A tyrosine on a loop of the target, a YdhG-like domain-containing protein, lies against the starting nanobody's CDR1 and CDR3, offering a broad ring to pack against and a hydroxyl that can hydrogen-bond. Every structure and binding change here is a computational prediction, not an observation.

The target: MQRIEAKNIDEYLAAFNEPVKTHLIRLRETIRKAAPKAEEKMSYAIPTFFLGGKNLVHFAAFAKHIGFYPTPSAIAAFAKDLKAYPTSKGAVQFPLDKPLPLTLISKMVKYRVKENTALAARKKKKQS

The starting nanobody: EVQLVESGGGLVQAGGSLRLSCVASGITLEDSLTAWYRQPPGNERDWVATILGGRLAYADSVKGRFTVSRDNAKNTLYLQMNSLEPEDTATYYCWDLSERIWGQGTLVTVSS

Folding the sequences together gives this model.
Amino acid sequence: MQRIEAKNIDEYLAAFNEPVKTHLIRLRETIRKAAPKAEEKMSYAIPTFFLGGKNLVHFAAFAKHIGFYPTPSAIAAFAKDLKAYPTSKGAVQFPLDKPLPLTLISKMVKYRVKENTALAARKKKKQS
Amino acid sequence: EVQLVESGGGLVQAGGSLRLSCVASGITLEDSLTAWYRQPPGNERDWVATILGGRLAYADSVKGRFTVSRDNAKNTLYLQMNSLEPEDTATYYCWDLSERIWGQGTLVTVSS
């Protein structure tokens, strides 16, 4: 077991070798483009994007796949598009031996942006 | 059905050690992000340690004293707790991010 404590996504990515590092960089860039107002942070000791006062998505590398955690609502909303991948209530696994489905990931992130933005707008209106 | 079952809690004197176990069924811990949390009496759950594949992270309050490990053959997560302090008194839970599921917890009481 290797002990790794990353303070930010840059440090997290630096701990990986190719080709895993390139996959993670492309994933991070795809999320940035889909959620340009999201902040990067570390939650659960893994890369996290934060928007509208809540976690937006997480991702992490495993031995043979990347885990993507777009929340249970996004897993449910994209169930048909995710049929080719192992899924759980809140996660999908993307195998490292194939290209990441970046267009699908972008759509899921944009879905989550709309959810977080709508919740933030509702909370702001309720306070006013 | 996904299930996490913690065990190994008990009463221990300050300075002592305990080893907690979390047995998982319905998921493969090697492919999951699993974490230890603890809930001190009357308080919220606090993060303790995370294991993800072969990678580990610890809360500052337990670094150097606690060690998380995994036995893939037994699908079991361990928390080795050394140099226990009364402030470590809590119910300890394992949690899985993929399934968003908690175990039922195991109580650790550290007496002075």

Numbering runs sequentially along each chain rather than by an antibody scheme. The tyrosine is the target's Tyr44. Nearby, the binder's CDR2 pairs backbone to backbone with the target's N-terminal stretch, and its CDR3 meets the target's loop from Ser88 to Gly90. Each step mutates the reference, meaning the best binder so far.

Step 1 makes G53R in CDR2, where the glycine only grazes target Met1 and Phe62. For predicted binding, is this an upgrade or a downgrade?

Result: A downgrade. The arginine packs on target Phe16 and Phe62 and hydrogen-bonds to the latter's backbone, but binder Leu56 loses its backbone bonds to target Gln2 and Ile4. Making room for the side chain probably disrupts that pairing.

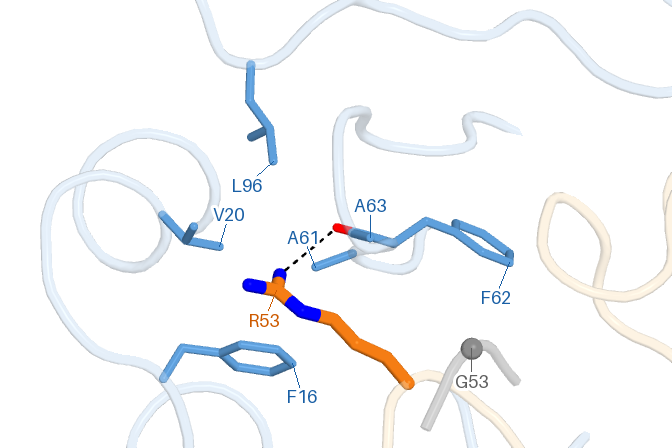
G53R near target Phe16, Phe62 and Ala63, with the old side chain gray, the new one orange and the target's residues blue. These views use one predicted model apiece and draw its polar contacts as dashes; the text counts only contacts that most of the models share.

Step 2 combines L56F and S98R. In CDR2, Leu56 packs on target Met1 and pairs with Gln2 and Ile4; in CDR3, Ser98 bonds through its backbone to target Ser88 and Gly90. Is predicted binding tightened or loosened?

Result: Loosened, by the look of it. Both keep their backbone bonds, the phenylalanine adding packing on target Gln2 and Arg3, the arginine on target Ser88 and Ala91. Binder Asp31, however, leaves target His65. The added bulk may shift the fit, though neither mutation can be singled out.

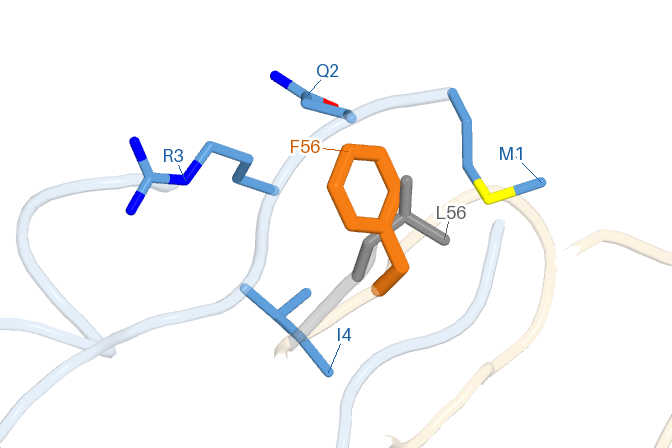
L56F beside target Met1, Gln2, Arg3 and Ile4.

Step 3 tries S98A, removing the hydroxyl from the serine whose backbone holds target Ser88 and Gly90. Does this make the modelled association less stable?

Result: No, stability is about the same, and the serine stays. Alanine keeps both bonds, so the hydroxyl seems dispensable.

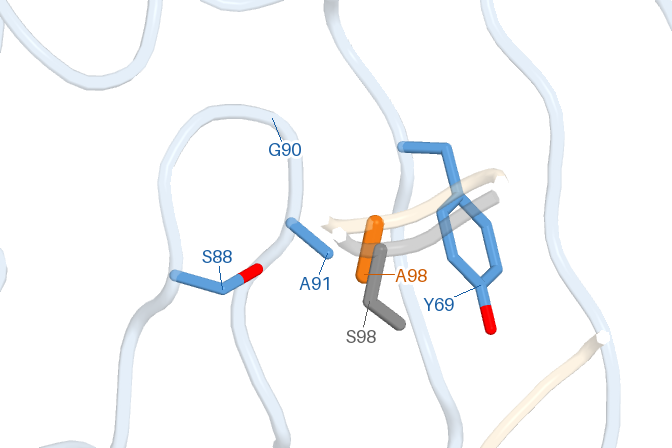
S98A among target Tyr69, Ser88, Gly90 and Ala91.

Step 4 makes L56V, shortening the leucine that rests on target Met1 and pairs with Gln2 and Ile4. How is this variant predicted to bind, compared with the reference?

Result: More tightly, so it becomes the reference. Valine keeps those contacts and adds target Arg3, while binder Thr50 and Ala57 settle on target Tyr44 and Ile4, respectively. Binder Lys63 loses its salt bridge to target Glu5. Compact, beta-branched valine favors an extended backbone, which plausibly suits this strand-like pairing.

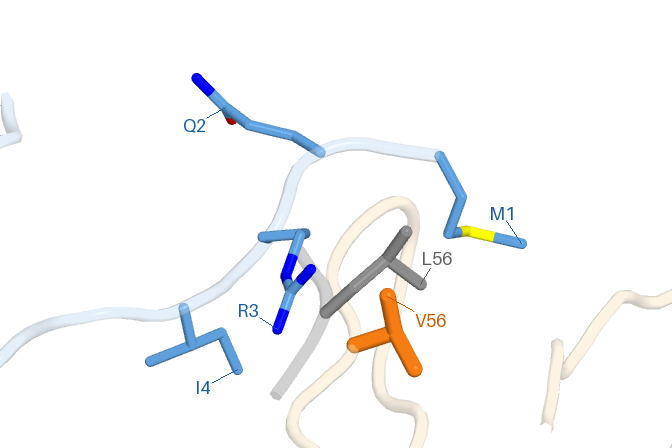
L56V alongside target residues Met1 to Ile4.

Step 5 applies S98A to the new reference, where the serine still bonds to target Ser88 and Gly90. Is the prediction an upgrade or a downgrade?

Result: Neither; a sideways move, and it is not kept. The bond to target Ser88 goes while that to Gly90 holds, again suggesting that little depends on the hydroxyl.

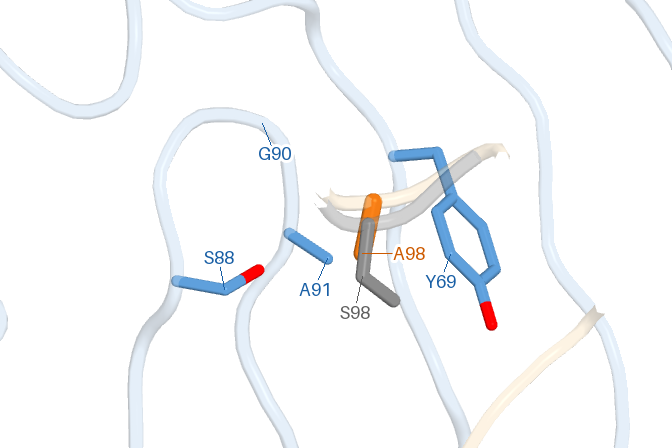
S98A with target Tyr69, Ser88, Gly90 and Ala91.

Step 6 pairs D31N with R100T. Asp31 in CDR1 packs on target His65, and Arg100 in CDR3 on target Pro72. Is modelled binding tightened or loosened?

Result: Seemingly neither, so the reference stands. The asparagine merely brushes target Phe62, His65 and Gln93, and the threonine still reaches target Pro72. Neither charge looks essential, unless the effects cancel.

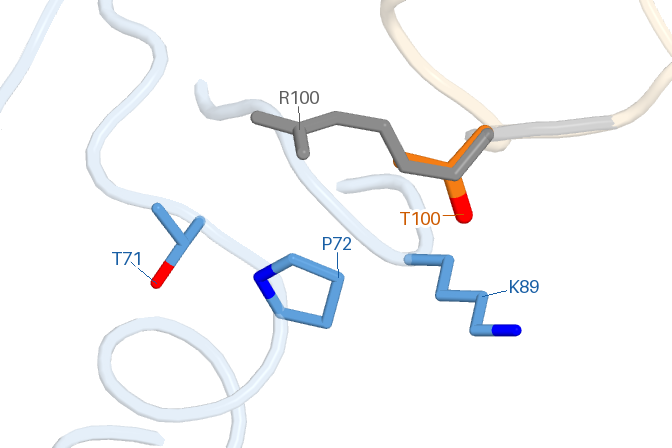
R100T near target Thr71, Pro72 and Lys89.

Step 7 makes S32K in CDR1 and G53N in CDR2. Both old residues skim target Phe62, and the glycine also skims Met1. Does the predicted association become less stable?

Result: Yes, it does. The lysine scarcely engages, while the asparagine packs on target Phe62 and Ala63 and bonds to the latter's backbone. Binder Gly54 loses its backbone bond to target Gln2. The echo of step 1 points to position 53, though the lysine may contribute.

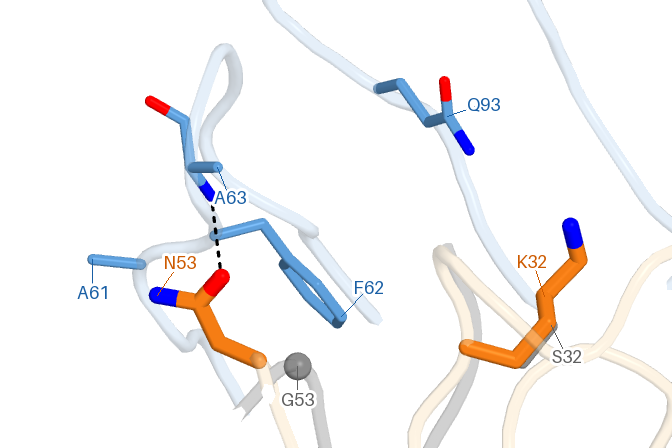
G53N and S32K near target Ala61, Phe62, Ala63 and Gln93.

Step 8 joins G54L to S98A. Gly54 in CDR2 pairs with the backbone of target Gln2, and Ser98 bonds to target Ser88 and Gly90. How does predicted binding compare with the reference?

Result: It is much the same, and neither mutation is kept. The leucine preserves the pairing but finds no packing; the alanine trades its bond to target Ser88 for contact with Tyr69. Position 54 apparently tolerates a side chain.

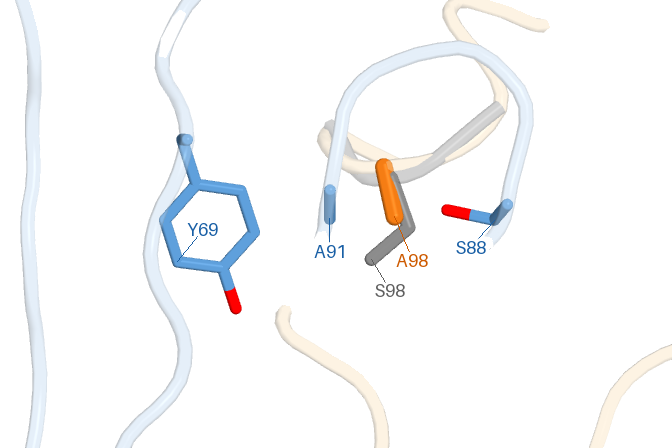
S98A beside target Tyr69, Ser88 and Ala91.

Step 9 makes V56L and E99K. Val56 packs on target Met1 and Arg3 and pairs with Gln2 and Ile4; Glu99 in CDR3 packs on target Ser88 and bonds to the backbone of Lys89. For computed binding, upgrade or downgrade?

Result: A large downgrade, with no reliable pose from which to read contacts. Leucine undoes step 4, but the starting design docked with it, so suspicion also falls on placing a positive charge near target Lys89.

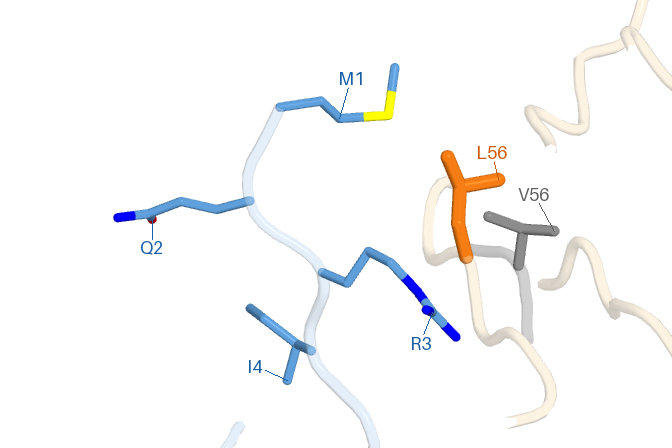
V56L beside target Met1, Gln2, Arg3 and Ile4.

Step 10 tries E30P in CDR1, where the glutamate hardly reaches target Phe62. Is binding expected to tighten or loosen?

Result: Seemingly neither, and the glutamate stays. Proline is just as peripheral, which probably explains the indifference, although binder Glu99 loses its bond to target Lys89.

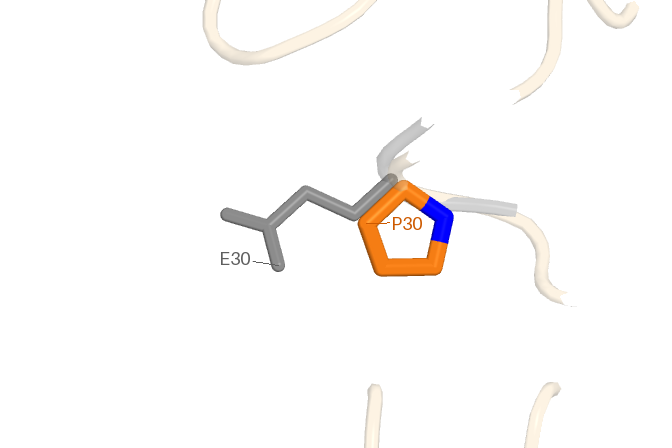
E30P, with no target residue close enough to be drawn.

Step 11 combines G53N and E99Q. Gly53 lies lightly against target Met1 and Phe62, while Glu99 contacts target Ser88 and Lys89. Does this destabilize the modelled association?

Result: Yes, it becomes far less stable. Both new amides make only glancing contact. Binder Gly54 again loses its bond to target Gln2, and binder Arg55 leaves target Ile4. CDR2 and CDR3 may be loosening together, so the blame cannot be divided.

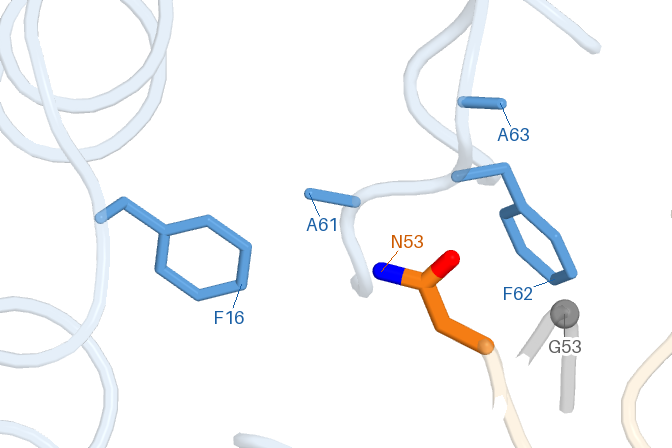
G53N near target Phe16, Ala61, Phe62 and Ala63.

Step 12 makes G54R and R55F in CDR2. Gly54 pairs with target Gln2, and Arg55 lies on target Gln2, Ile4 and Phe16. How is this variant expected to bind, compared with the reference?

Result: More tightly, and both mutations carry forward. Arg54 packs on target Met1, Ile4 and Ala15, pairs with Ile4 and bonds to the backbone of Ala15. Phe55 nestles among target Ile4, Ala6, Tyr12, Ala15 and Phe16, a largely hydrophobic pocket that plausibly prefers a ring to a charge. The binder's framework residues Tyr37 and Trp47 also gain a hydrogen bond and packing, respectively, with target Tyr44. The step does not apportion the credit.

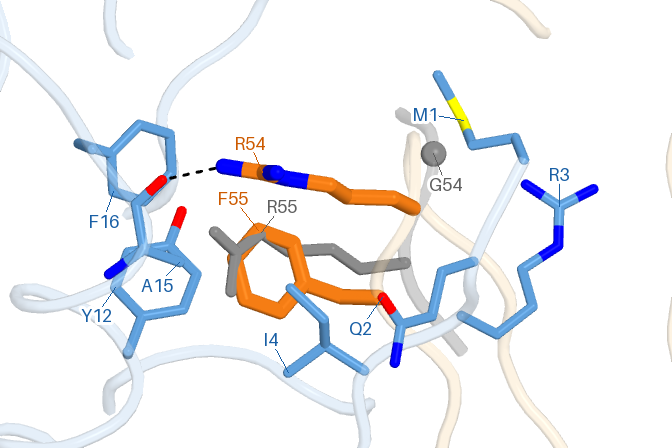
R55F and G54R near target Ile4, Tyr12, Ala15 and Phe16, with the old binder laid onto the new pose.

Step 13 makes R54Y and F55Y, replacing the arginine bonded to target Ile4 and Ala15 and the phenylalanine in the pocket by target Tyr12 and Phe16. Is this a predicted upgrade or downgrade?

Result: A large downgrade. Tyr54 only pairs with target Gln2, and Tyr55 lies on target Gln2, Ile4 and Phe16, as the earlier arginine did. Perhaps the pocket rejects a hydroxyl, or perhaps the loop needs the bonds of Arg54.

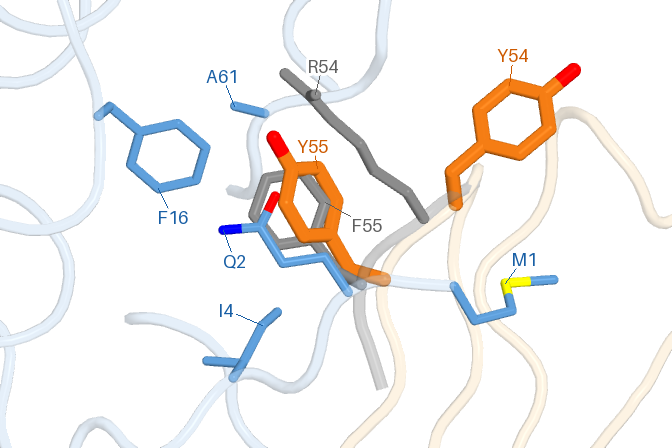
F55Y and R54Y near target Gln2, Ile4 and Phe16, with the old binder laid onto the new pose.

Step 14 pairs F55I with L97V. Phe55 occupies that same pocket, and Leu97 in CDR3 spans target Tyr44 and Tyr69. Is computed binding tightened or loosened?

Result: Greatly loosened, by the look of it. The isoleucine retains only target Ile4 and Tyr12, and the valine only target Tyr69, while binder Trp95 loses target Tyr44. Shrinking both side chains probably leaves both patches underfilled.

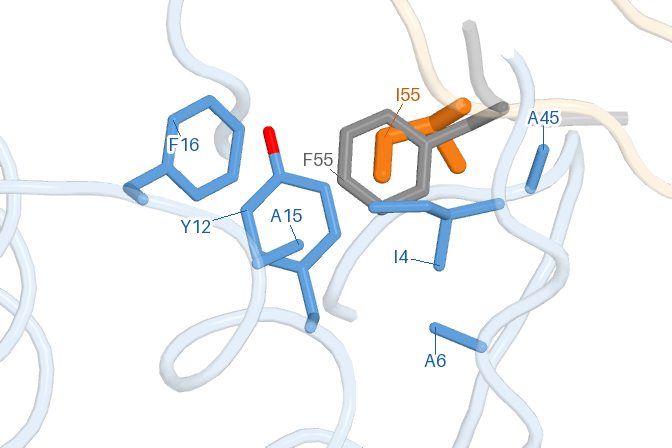
F55I among target Ile4, Ala6, Tyr12, Ala15 and Phe16.

Step 15 makes S32H and L52V. Ser32 grazes target Phe62, and Leu52 in CDR2 packs on it. Does the predicted association become less stable?

Result: No, it becomes more stable, and this is the new reference. The histidine stays marginal, while the valine packs on both target Ile46 and Phe62, although binder Leu97 leaves target Tyr44. A snugger fit for valine is plausible, but neither mutation is tested alone.

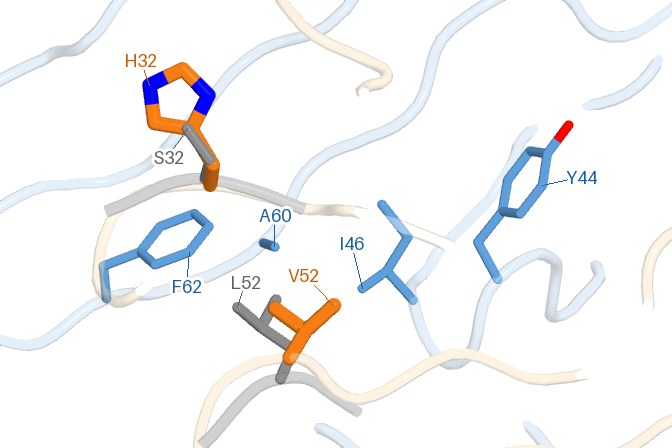
L52V and S32H near target Tyr44, Ile46, Ala60 and Phe62.

Step 16 tries S98Y, where the serine's backbone now bonds to target Ser88, Lys89 and Gly90. How does modelled binding compare with the reference?

Result: It is far weaker. The ring reaches target Phe62 and Ala91, but the bond to target Lys89 goes, as does the packing of binder Tyr37 on target Tyr44. With alanine tolerated earlier, crowding is the likely cause.

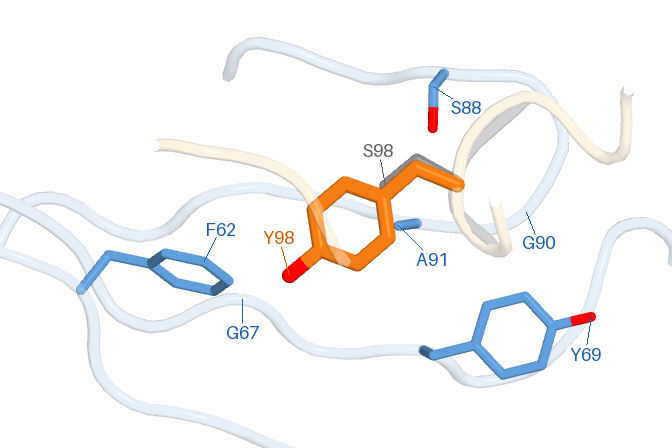
S98Y among target Phe62, Tyr69, Ser88, Gly90 and Ala91.

Step 17 makes F55I alone, replacing the ring that touches target Ile4, Ala6, Tyr12, Ala15 and Phe16. For predicted binding, upgrade or downgrade?

Result: A downgrade. Isoleucine misses target Ala6 and Ala15, and binder Tyr37 and Trp47 let go of target Tyr44. Hydrophobicity alone seems insufficient; the ring's size and shape probably matter.

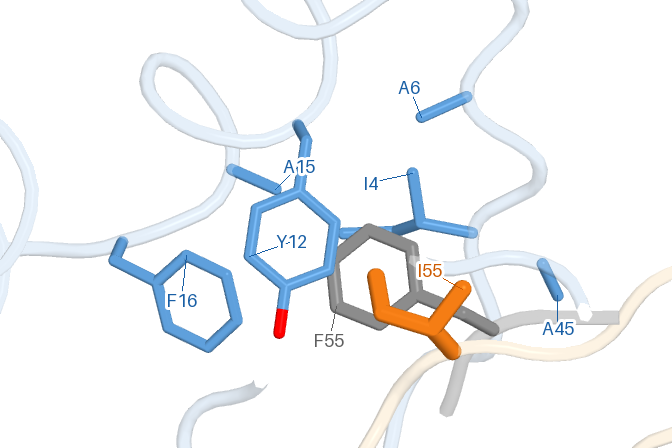
F55I with target Ile4, Ala6, Tyr12, Ala15 and Phe16.

Step 18 combines A57M and W95N. Ala57 in CDR2 rests on target Ala45, and Trp95 in CDR3 on target Tyr44. Is predicted binding tightened or loosened?

Result: Loosened, it appears. The methionine adds target Met42 and Ser43, but the asparagine makes no lasting contact. Losing the tryptophan's broad surface is the likelier cost, though it is not isolated.

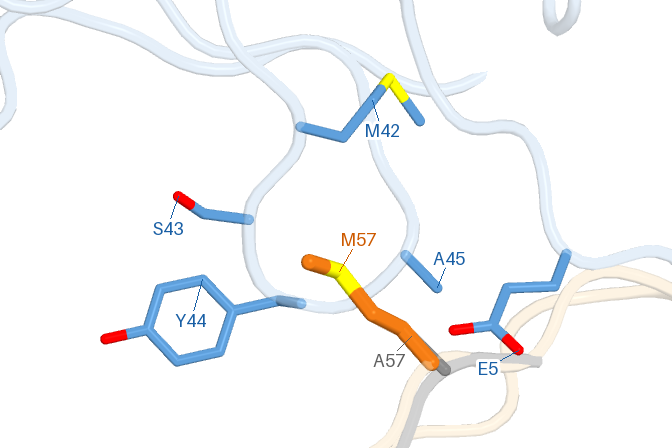
A57M near target Met42, Ser43, Tyr44 and Ala45.

Step 19 makes E30Y and R100S. Glu30 skims target Phe62, while Arg100 packs on target Pro72 and Lys89. Does the computed association become less stable?

Result: Yes, it does. The tyrosine gains target Ala63, but the serine keeps only target Lys89. Since threonine earlier retained target Pro72 without evident penalty, losing that contact may matter, though the tyrosine could share the blame.

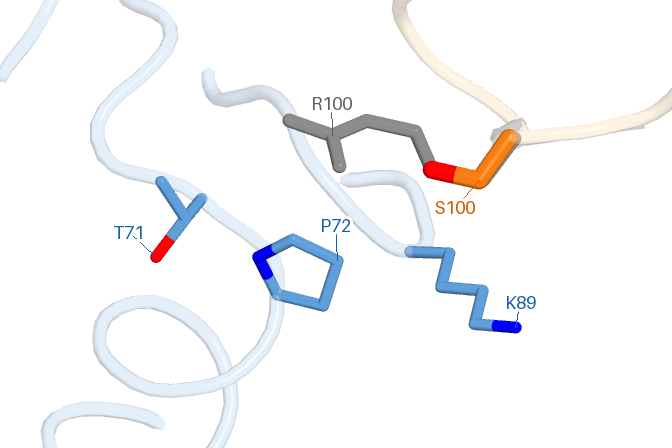
R100S near target Thr71, Pro72 and Lys89.

The best design is that of step 15, carrying S32H, L52V, G54R, R55F and L56V. It is predicted to bind far better than the start, with a confidently modelled interface.

Its sequence: EVQLVESGGGLVQAGGSLRLSCVASGITLEDHLTAWYRQPPGNERDWVATIVGRFVAYADSVKGRFTVSRDNAKNTLYLQMNSLEPEDTATYYCWDLSERIWGQGTLVTVSS

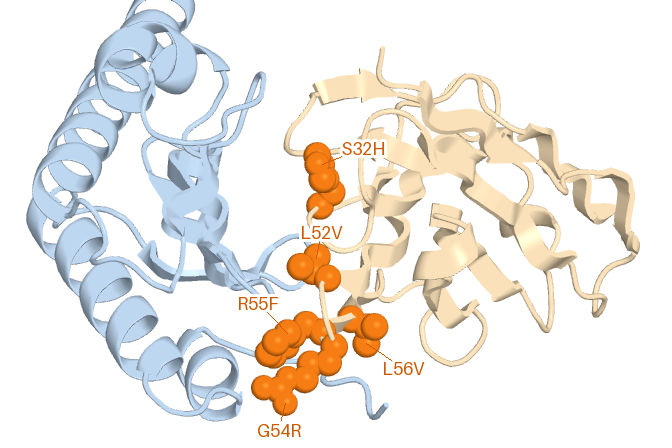
The whole final complex, target pale blue and binder pale orange, with the side chains that differ from the start as orange spheres.

What, then, does this target want? The predictions favor a CDR2 that pairs with the target's N-terminal backbone, with glycine at binder position 53, compact valine at 56, and phenylalanine at 55 filling the pocket by target Tyr12 and Phe16. Arginine at 54 and valine at 52, the latter against target Ile46 and Phe62, belong to favored pairs whose individual shares remain uncertain.

They also favor surrounding target Tyr44 with the binder's Leu33, Tyr37, Trp47, Thr50 and Trp95, and keeping binder position 98 small so that its backbone can meet the target's loop at Gly90. More tentatively, they favor retaining binder Leu97 on target Tyr69, glutamate at 99, and a residue at 100 that reaches target Pro72. They disfavor side chains at 53, bulk at 98 and a smaller aliphatic residue at 55, and above all they disfavor new packing bought at the expense of backbone pairing.